# Side-chain replacements in a nanobody against ribonuclease HII

Target, bacterial ribonuclease HII: MLASRKRDNTKVIAGVDEAGRGSLLGPVVAAAVIMDNALLARPDIRDSKSIGPSARERVFEFIYRNATSISVGVVSHRFIDRYNILNASLEAMKKAVLGLFPQPELVLVDGIHKIPLSIPQECIKKGDKLNKLISAASIVAKVYRDRIMLAYHNDYPVYNLAKNKGYPTKEHLRMLREHGPCSLHRYTFKGVRVNGQAH

Starting nanobody, numbered sequentially along the chain: EVQLVESGGGVVQPGGSLRLSCAASGSNFILLNMYWYRQAAGIERELIATINLVGFTRYVDSVKGRFTISRDNSENTMYLQMNSLRAEDTGLYYCAADSADVEAPPLYWGQGTLVTVSS

All structures and changes in binding described here come from computation, and none has been measured.

## Glu103→Asp

In the binder's CDR3, Glu103 rests against target Phe79, near the like charge of target Glu91. Shortening it to Asp lowers computed binding, so the starting design remains the current lead.

Asp103 forms a salt bridge with target Arg82, but the binder shifts. Its Ala100 gains contacts with target Val75 and Ser76, while its Ile30 loses packing and its Asn52 loses a hydrogen bond to the backbone of target Ile70. These losses probably outweigh the new charge pair.

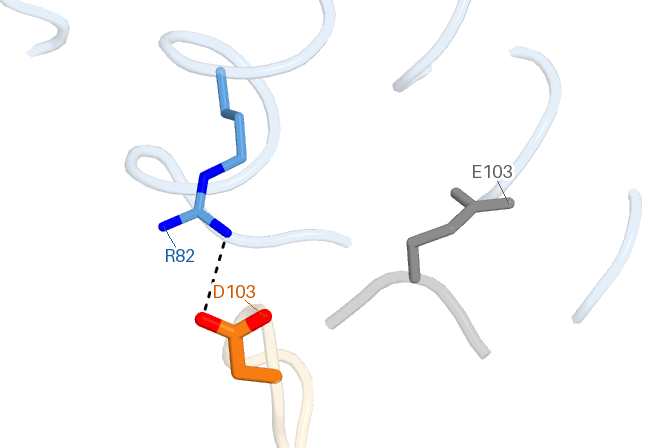
Glu103→Asp with target Arg82, the old binder overlaid on the new pose (old side chain gray, new one orange, target residues blue). These views use one predicted model apiece and draw its polar contacts as dashes; a bond that most other predictions lack is treated as absent in the text.

## Leu53→Trp/Arg58→Val

Both replacements lie in CDR2. Leu53 touches target Val72 and Tyr144 and hydrogen-bonds to that tyrosine through its backbone, while Arg58 lies against target Phe101.

The predicted loss is large, and the pair is dropped. The mutant cannot be placed reliably on the target. Tryptophan may be too bulky for the leucine's space, but its effect cannot be separated from that of Val58.

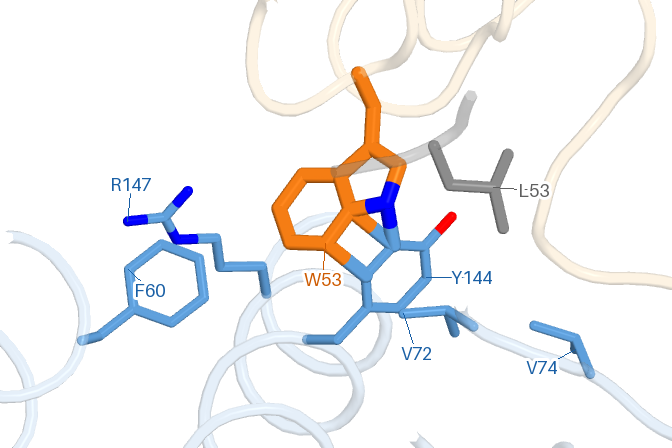
Leu53→Trp with target Phe60, Val72, Val74, Tyr144 and Arg147.

## Thr57→Phe

Thr57 in CDR2 has no lasting contact with the target. With Phe here, computed binding is essentially unchanged, and the current lead stands. The ring finds no stable partner either, so its added hydrophobic surface probably goes unused.

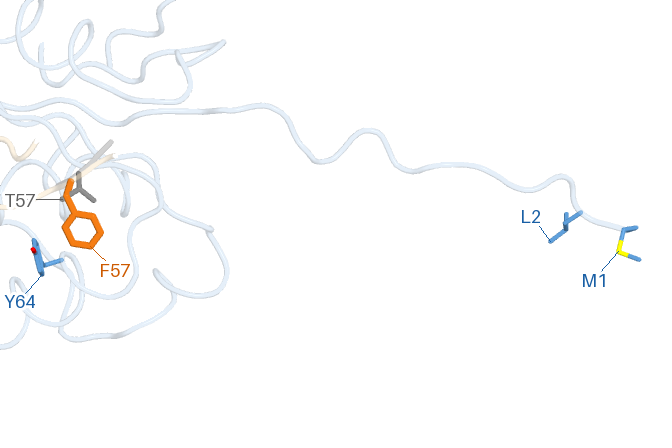
Thr57→Phe with target Met1, Leu2 and Tyr64.

## Asn28→Ile

Asn28 in CDR1 only grazes Ala151, Tyr152 and Asp155 on a target helix. Computed binding holds level with Ile, which is not kept. Ile28 packs against target Ala151 and Tyr152, but binder Ile30 loses its packing with target Tyr144, and the changes may cancel.

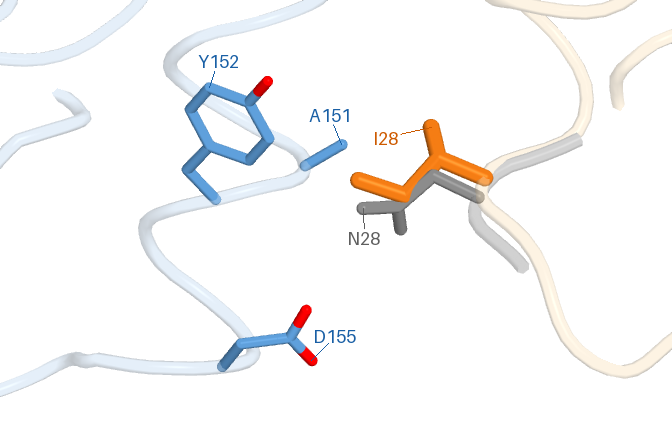
Asn28→Ile with target Ala151, Tyr152 and Asp155.

## Leu53→Phe

This mutant puts an aromatic ring where the binder's Leu53 meets target Val72 and Tyr144. Computed binding goes down, and Leu stays.

Phe53 keeps those neighbours and reaches target Val74, but its backbone hydrogen bond to Tyr144 is gone. The binder moves, and its Asn52 and Val54 lose their hold on target Ile70. The larger, stiffer side chain seems to push CDR2 out of position.

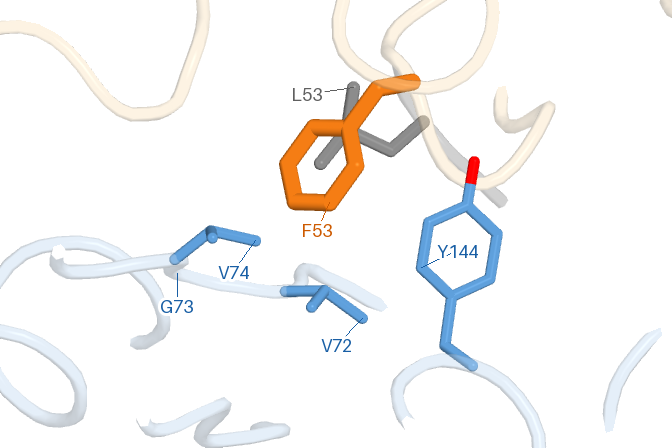
Leu53→Phe with target Val72, Gly73, Val74 and Tyr144.

## Tyr59→His

Tyr59, at the end of CDR2, does not consistently touch the target. His makes no appreciable difference to predicted binding and is set aside. It too stays clear of the interface. Binder Ile30 loses its packing against target Tyr144, apparently at little cost.

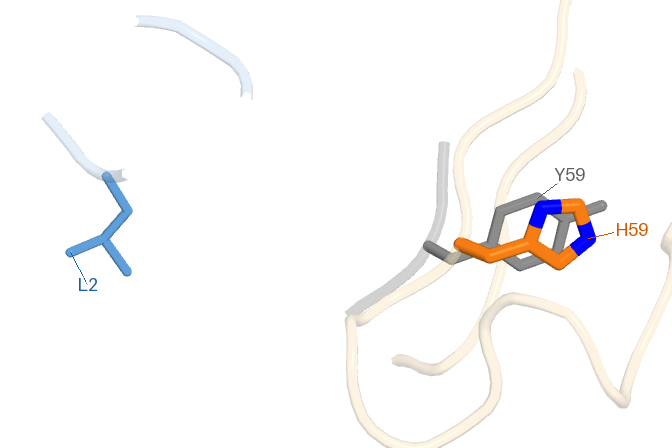
Tyr59→His with target Leu2.

## Val54→Trp/Thr57→His

In CDR2, Val54 nestles against target Ile70, Val72 and Tyr144, whereas Thr57 has no regular partner. Replacing both sends computed binding sharply down, and neither replacement is kept.

No dependable bound structure emerges. Crowding by tryptophan in a space that suits valine is a plausible cause, though His57 is not tested alone.

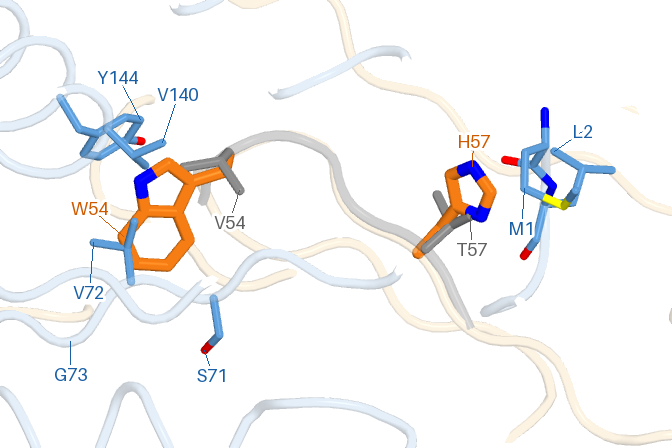
Val54→Trp/Thr57→His overlaid on the earlier design's pose, with target Met1, Leu2, Ser71, Val72, Gly73, Val140 and Tyr144.

## Ala100→Leu

The small Ala100 of CDR3 touches target Val74. Enlarging it to Leu brings a predicted loss, so the current lead keeps Ala.

Leu100 extends to target Tyr144 and Ile148 as well, but the binder is displaced. Its Ile30 loses both packing and a backbone hydrogen bond with Tyr144, and its Asn52 no longer bonds to target Ile70. The extra hydrophobic contact probably cannot repay that disruption.

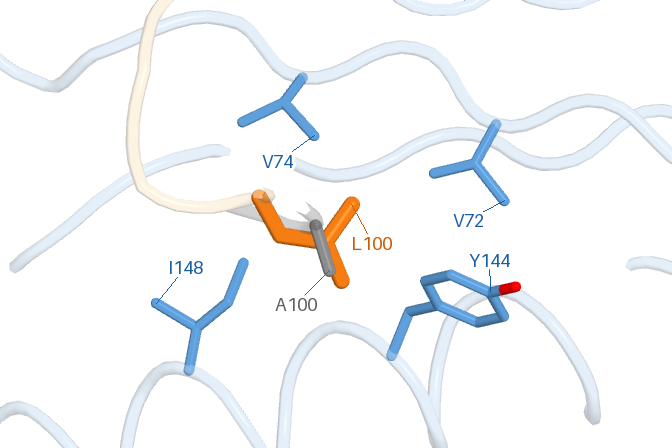
Ala100→Leu with target Val72, Val74, Tyr144 and Ile148, the old binder overlaid on the new pose.

## Ile30→Leu/Arg58→Asn

Ile30 in CDR1 lies against target Tyr144 and Arg147, with its backbone bonded to the tyrosine, and Arg58 in CDR2 meets target Phe101. The double mutant is predicted to bind about as well as the current lead and is not adopted.

Leu30 preserves the old contacts and adds target Ile148, while the shorter Asn58 hardly reaches Phe101. A gain at one site could be masking a loss at the other.

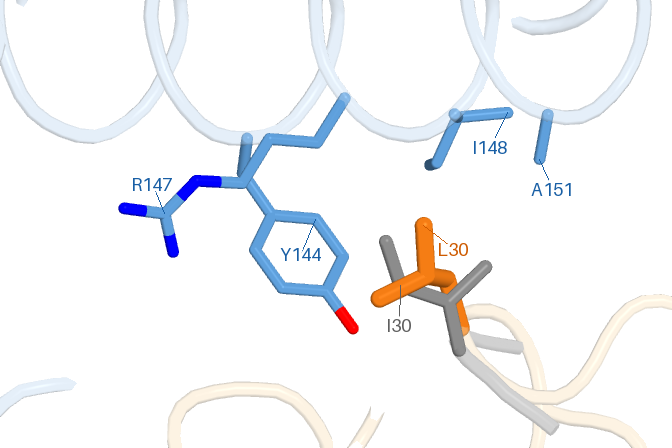
Ile30→Leu with target Tyr144, Arg147, Ile148 and Ala151.

## Thr57→Pro

Proline now replaces the binder's Thr57, which makes no persistent target contact. Computed binding goes up, and this mutant becomes the current lead.

Pro57 does not engage the target either, so contacts do not explain the gain. An indirect effect on the shape of CDR2 is possible.

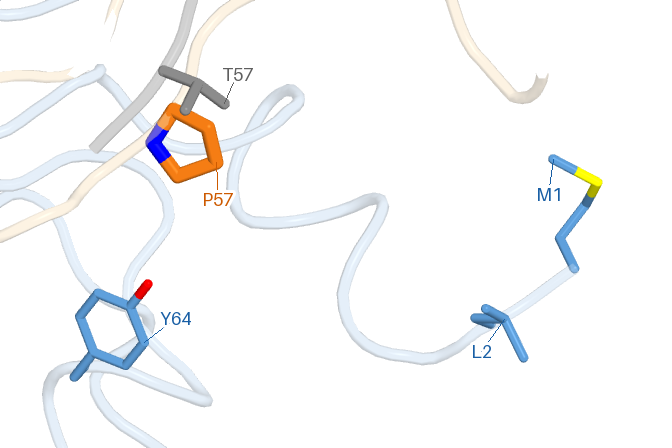
Thr57→Pro with target Met1, Leu2 and Tyr64.

## Glu103→Asp with Pro57

In the current lead, Glu103 still leans on target Phe79. Exchanging it for Asp gives a predicted loss, and Glu is retained.

Binder Asp103 and Asp101 form salt bridges with target Arg82 and Arg78, respectively, and binder Val102 takes over the Phe79 contact. However, the pose changes and binder Ile30 loses its packing against target Tyr144 and Arg147. CDR3 may be gaining at the expense of CDR1.

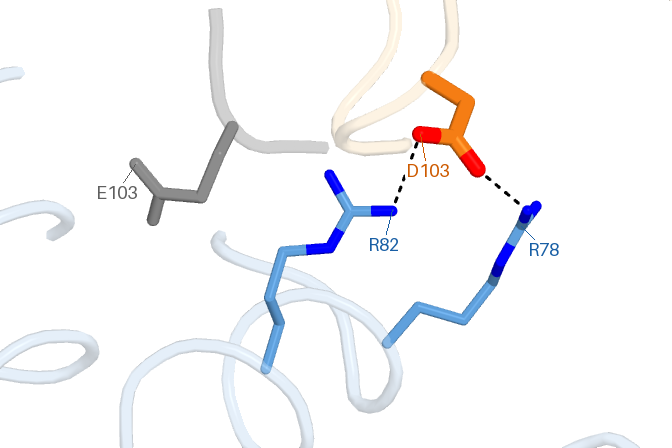
Glu103→Asp with target Arg78 and Arg82, the old binder overlaid on the new pose.

## Asn28→Tyr

The binder's Asn28 now just brushes target Tyr152 and Asp155. Tyr yields a predicted gain and joins Pro57 in the current lead.

Tyr28 lies against target Ala151, Tyr152 and Asp155 and hydrogen-bonds to the aspartate, while binder Leu31 picks up target Val74. Ile added packing here without a predicted benefit, so tyrosine's advantage probably comes from its longer reach and polar tip.

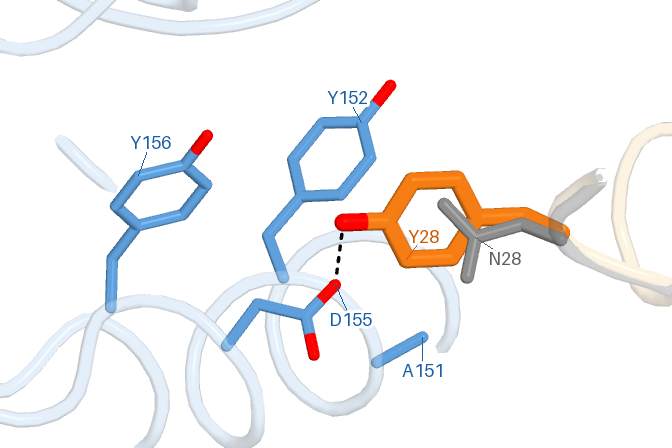
Asn28→Tyr with target Ala151, Tyr152, Asp155 and Tyr156.

## Glu103→Asp with Tyr28 and Pro57

With Tyr28 in place, the binder's Glu103, still against target Phe79, is shortened to Asp. Computed binding falls, and the current lead is unchanged.

The salt bridges to target Arg82 and Arg78 return, this time without a notable change of pose, and contacts around target Val74 are reshuffled. Displacement therefore cannot be the whole explanation. In every background residue 103 loses its contact with Phe79, which suggests that glutamate's extra methylene matters.

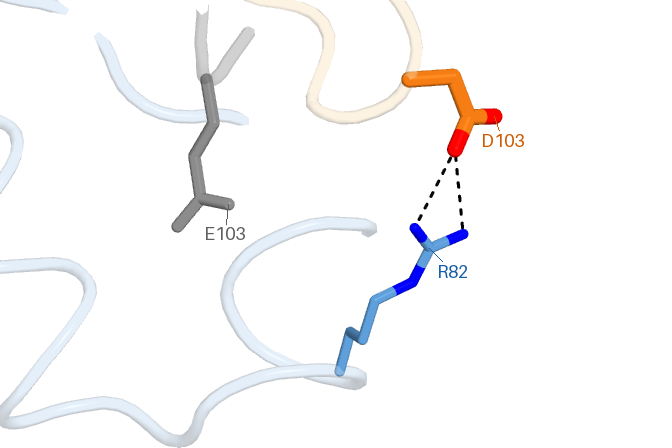
Glu103→Asp with target Arg82, the old binder overlaid on the new pose.

## Ile30→Leu/Pro57→Ala

Binder Ile30 now touches target Tyr144, Arg147 and Ile148, while binder Pro57 has no firm contact. Together the replacements raise computed binding, and both enter the current lead.

Leu30 keeps the backbone hydrogen bond to Tyr144 and the packing with Tyr144 and Ile148, but leaves Arg147. Ala57 remains unengaged, although its neighbour Phe56 trades target Thr68 for Ala67. A subtle resettling of the loops may be responsible, and neither replacement can be credited alone.

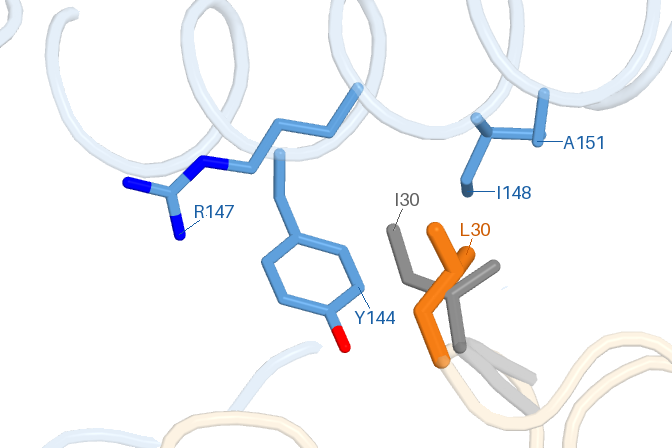
Ile30→Leu with target Tyr144, Arg147, Ile148 and Ala151.

## Leu30→Tyr

Leu30 in CDR1 sits against Tyr144 and Ile148 on the target helix. With Tyr in its place, computed binding drops steeply, so Leu stays.

Tyr30 retains the packing and backbone hydrogen bond with Tyr144 but loses Ile148. That alone hardly explains so large a drop. The rigid ring may fit poorly where branched aliphatic side chains sit comfortably.

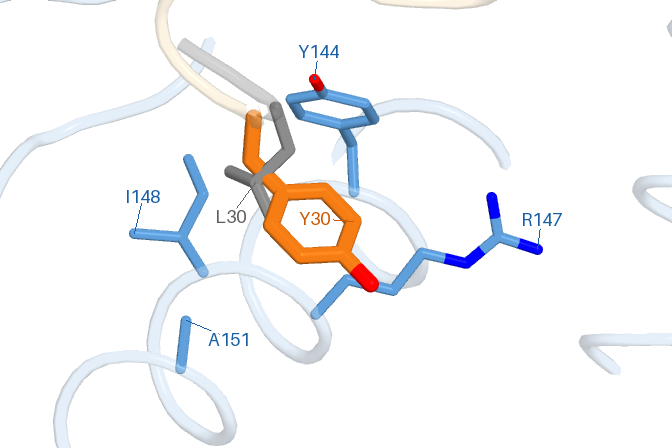
Leu30→Tyr with target Tyr144, Arg147, Ile148 and Ala151.

## Asn28→Tyr/Ile30→Leu/Thr57→Ala

The best design overall carries these three replacements. It shows a large predicted gain over the starting nanobody, and its interface is modelled with confidence.

Final sequence: EVQLVESGGGVVQPGGSLRLSCAASGSYFLLLNMYWYRQAAGIERELIATINLVGFARYVDSVKGRFTISRDNSENTMYLQMNSLRAEDTGLYYCAADSADVEAPPLYWGQGTLVTVSS

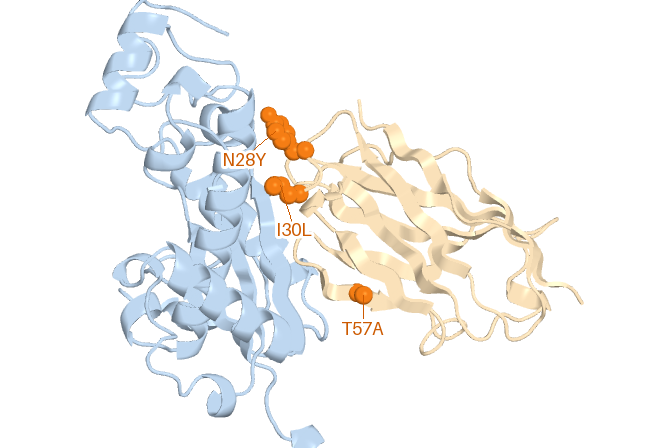
The whole final complex, with the target pale blue, the binder pale orange and the changed side chains Tyr28, Leu30 and Ala57 as orange spheres.

## What the predictions favor against this target

Along the target helix from Tyr144 to Asp155, the predictions favor Tyr at binder position 28, where it can both pack and hydrogen-bond, and a branched aliphatic residue at 30. Binder Leu31 adds hydrophobic contact, and the backbones of binder residues 30 and 53 both bond to target Tyr144.

Around the target strand carrying Ile70 and Val72, they favor keeping CDR2's compact Leu53 and Val54. The loop is also held by hydrogen bonds from Asn52 to target Ile70 and from Gly55 to target Tyr64, and by the packing of Phe56 and Arg58, though none of these is varied alone. Binder position 57 can influence computed binding without steady contact, and the improved designs carry Pro or Ala there.

In CDR3, the predictions prefer a small residue at 100 and Glu at 103 against target Phe79. They argue against aromatic bulk at binder positions 30 and 53, and probably 54, and against new salt bridges or hydrophobic contacts that come at the cost of existing packing and hydrogen bonds.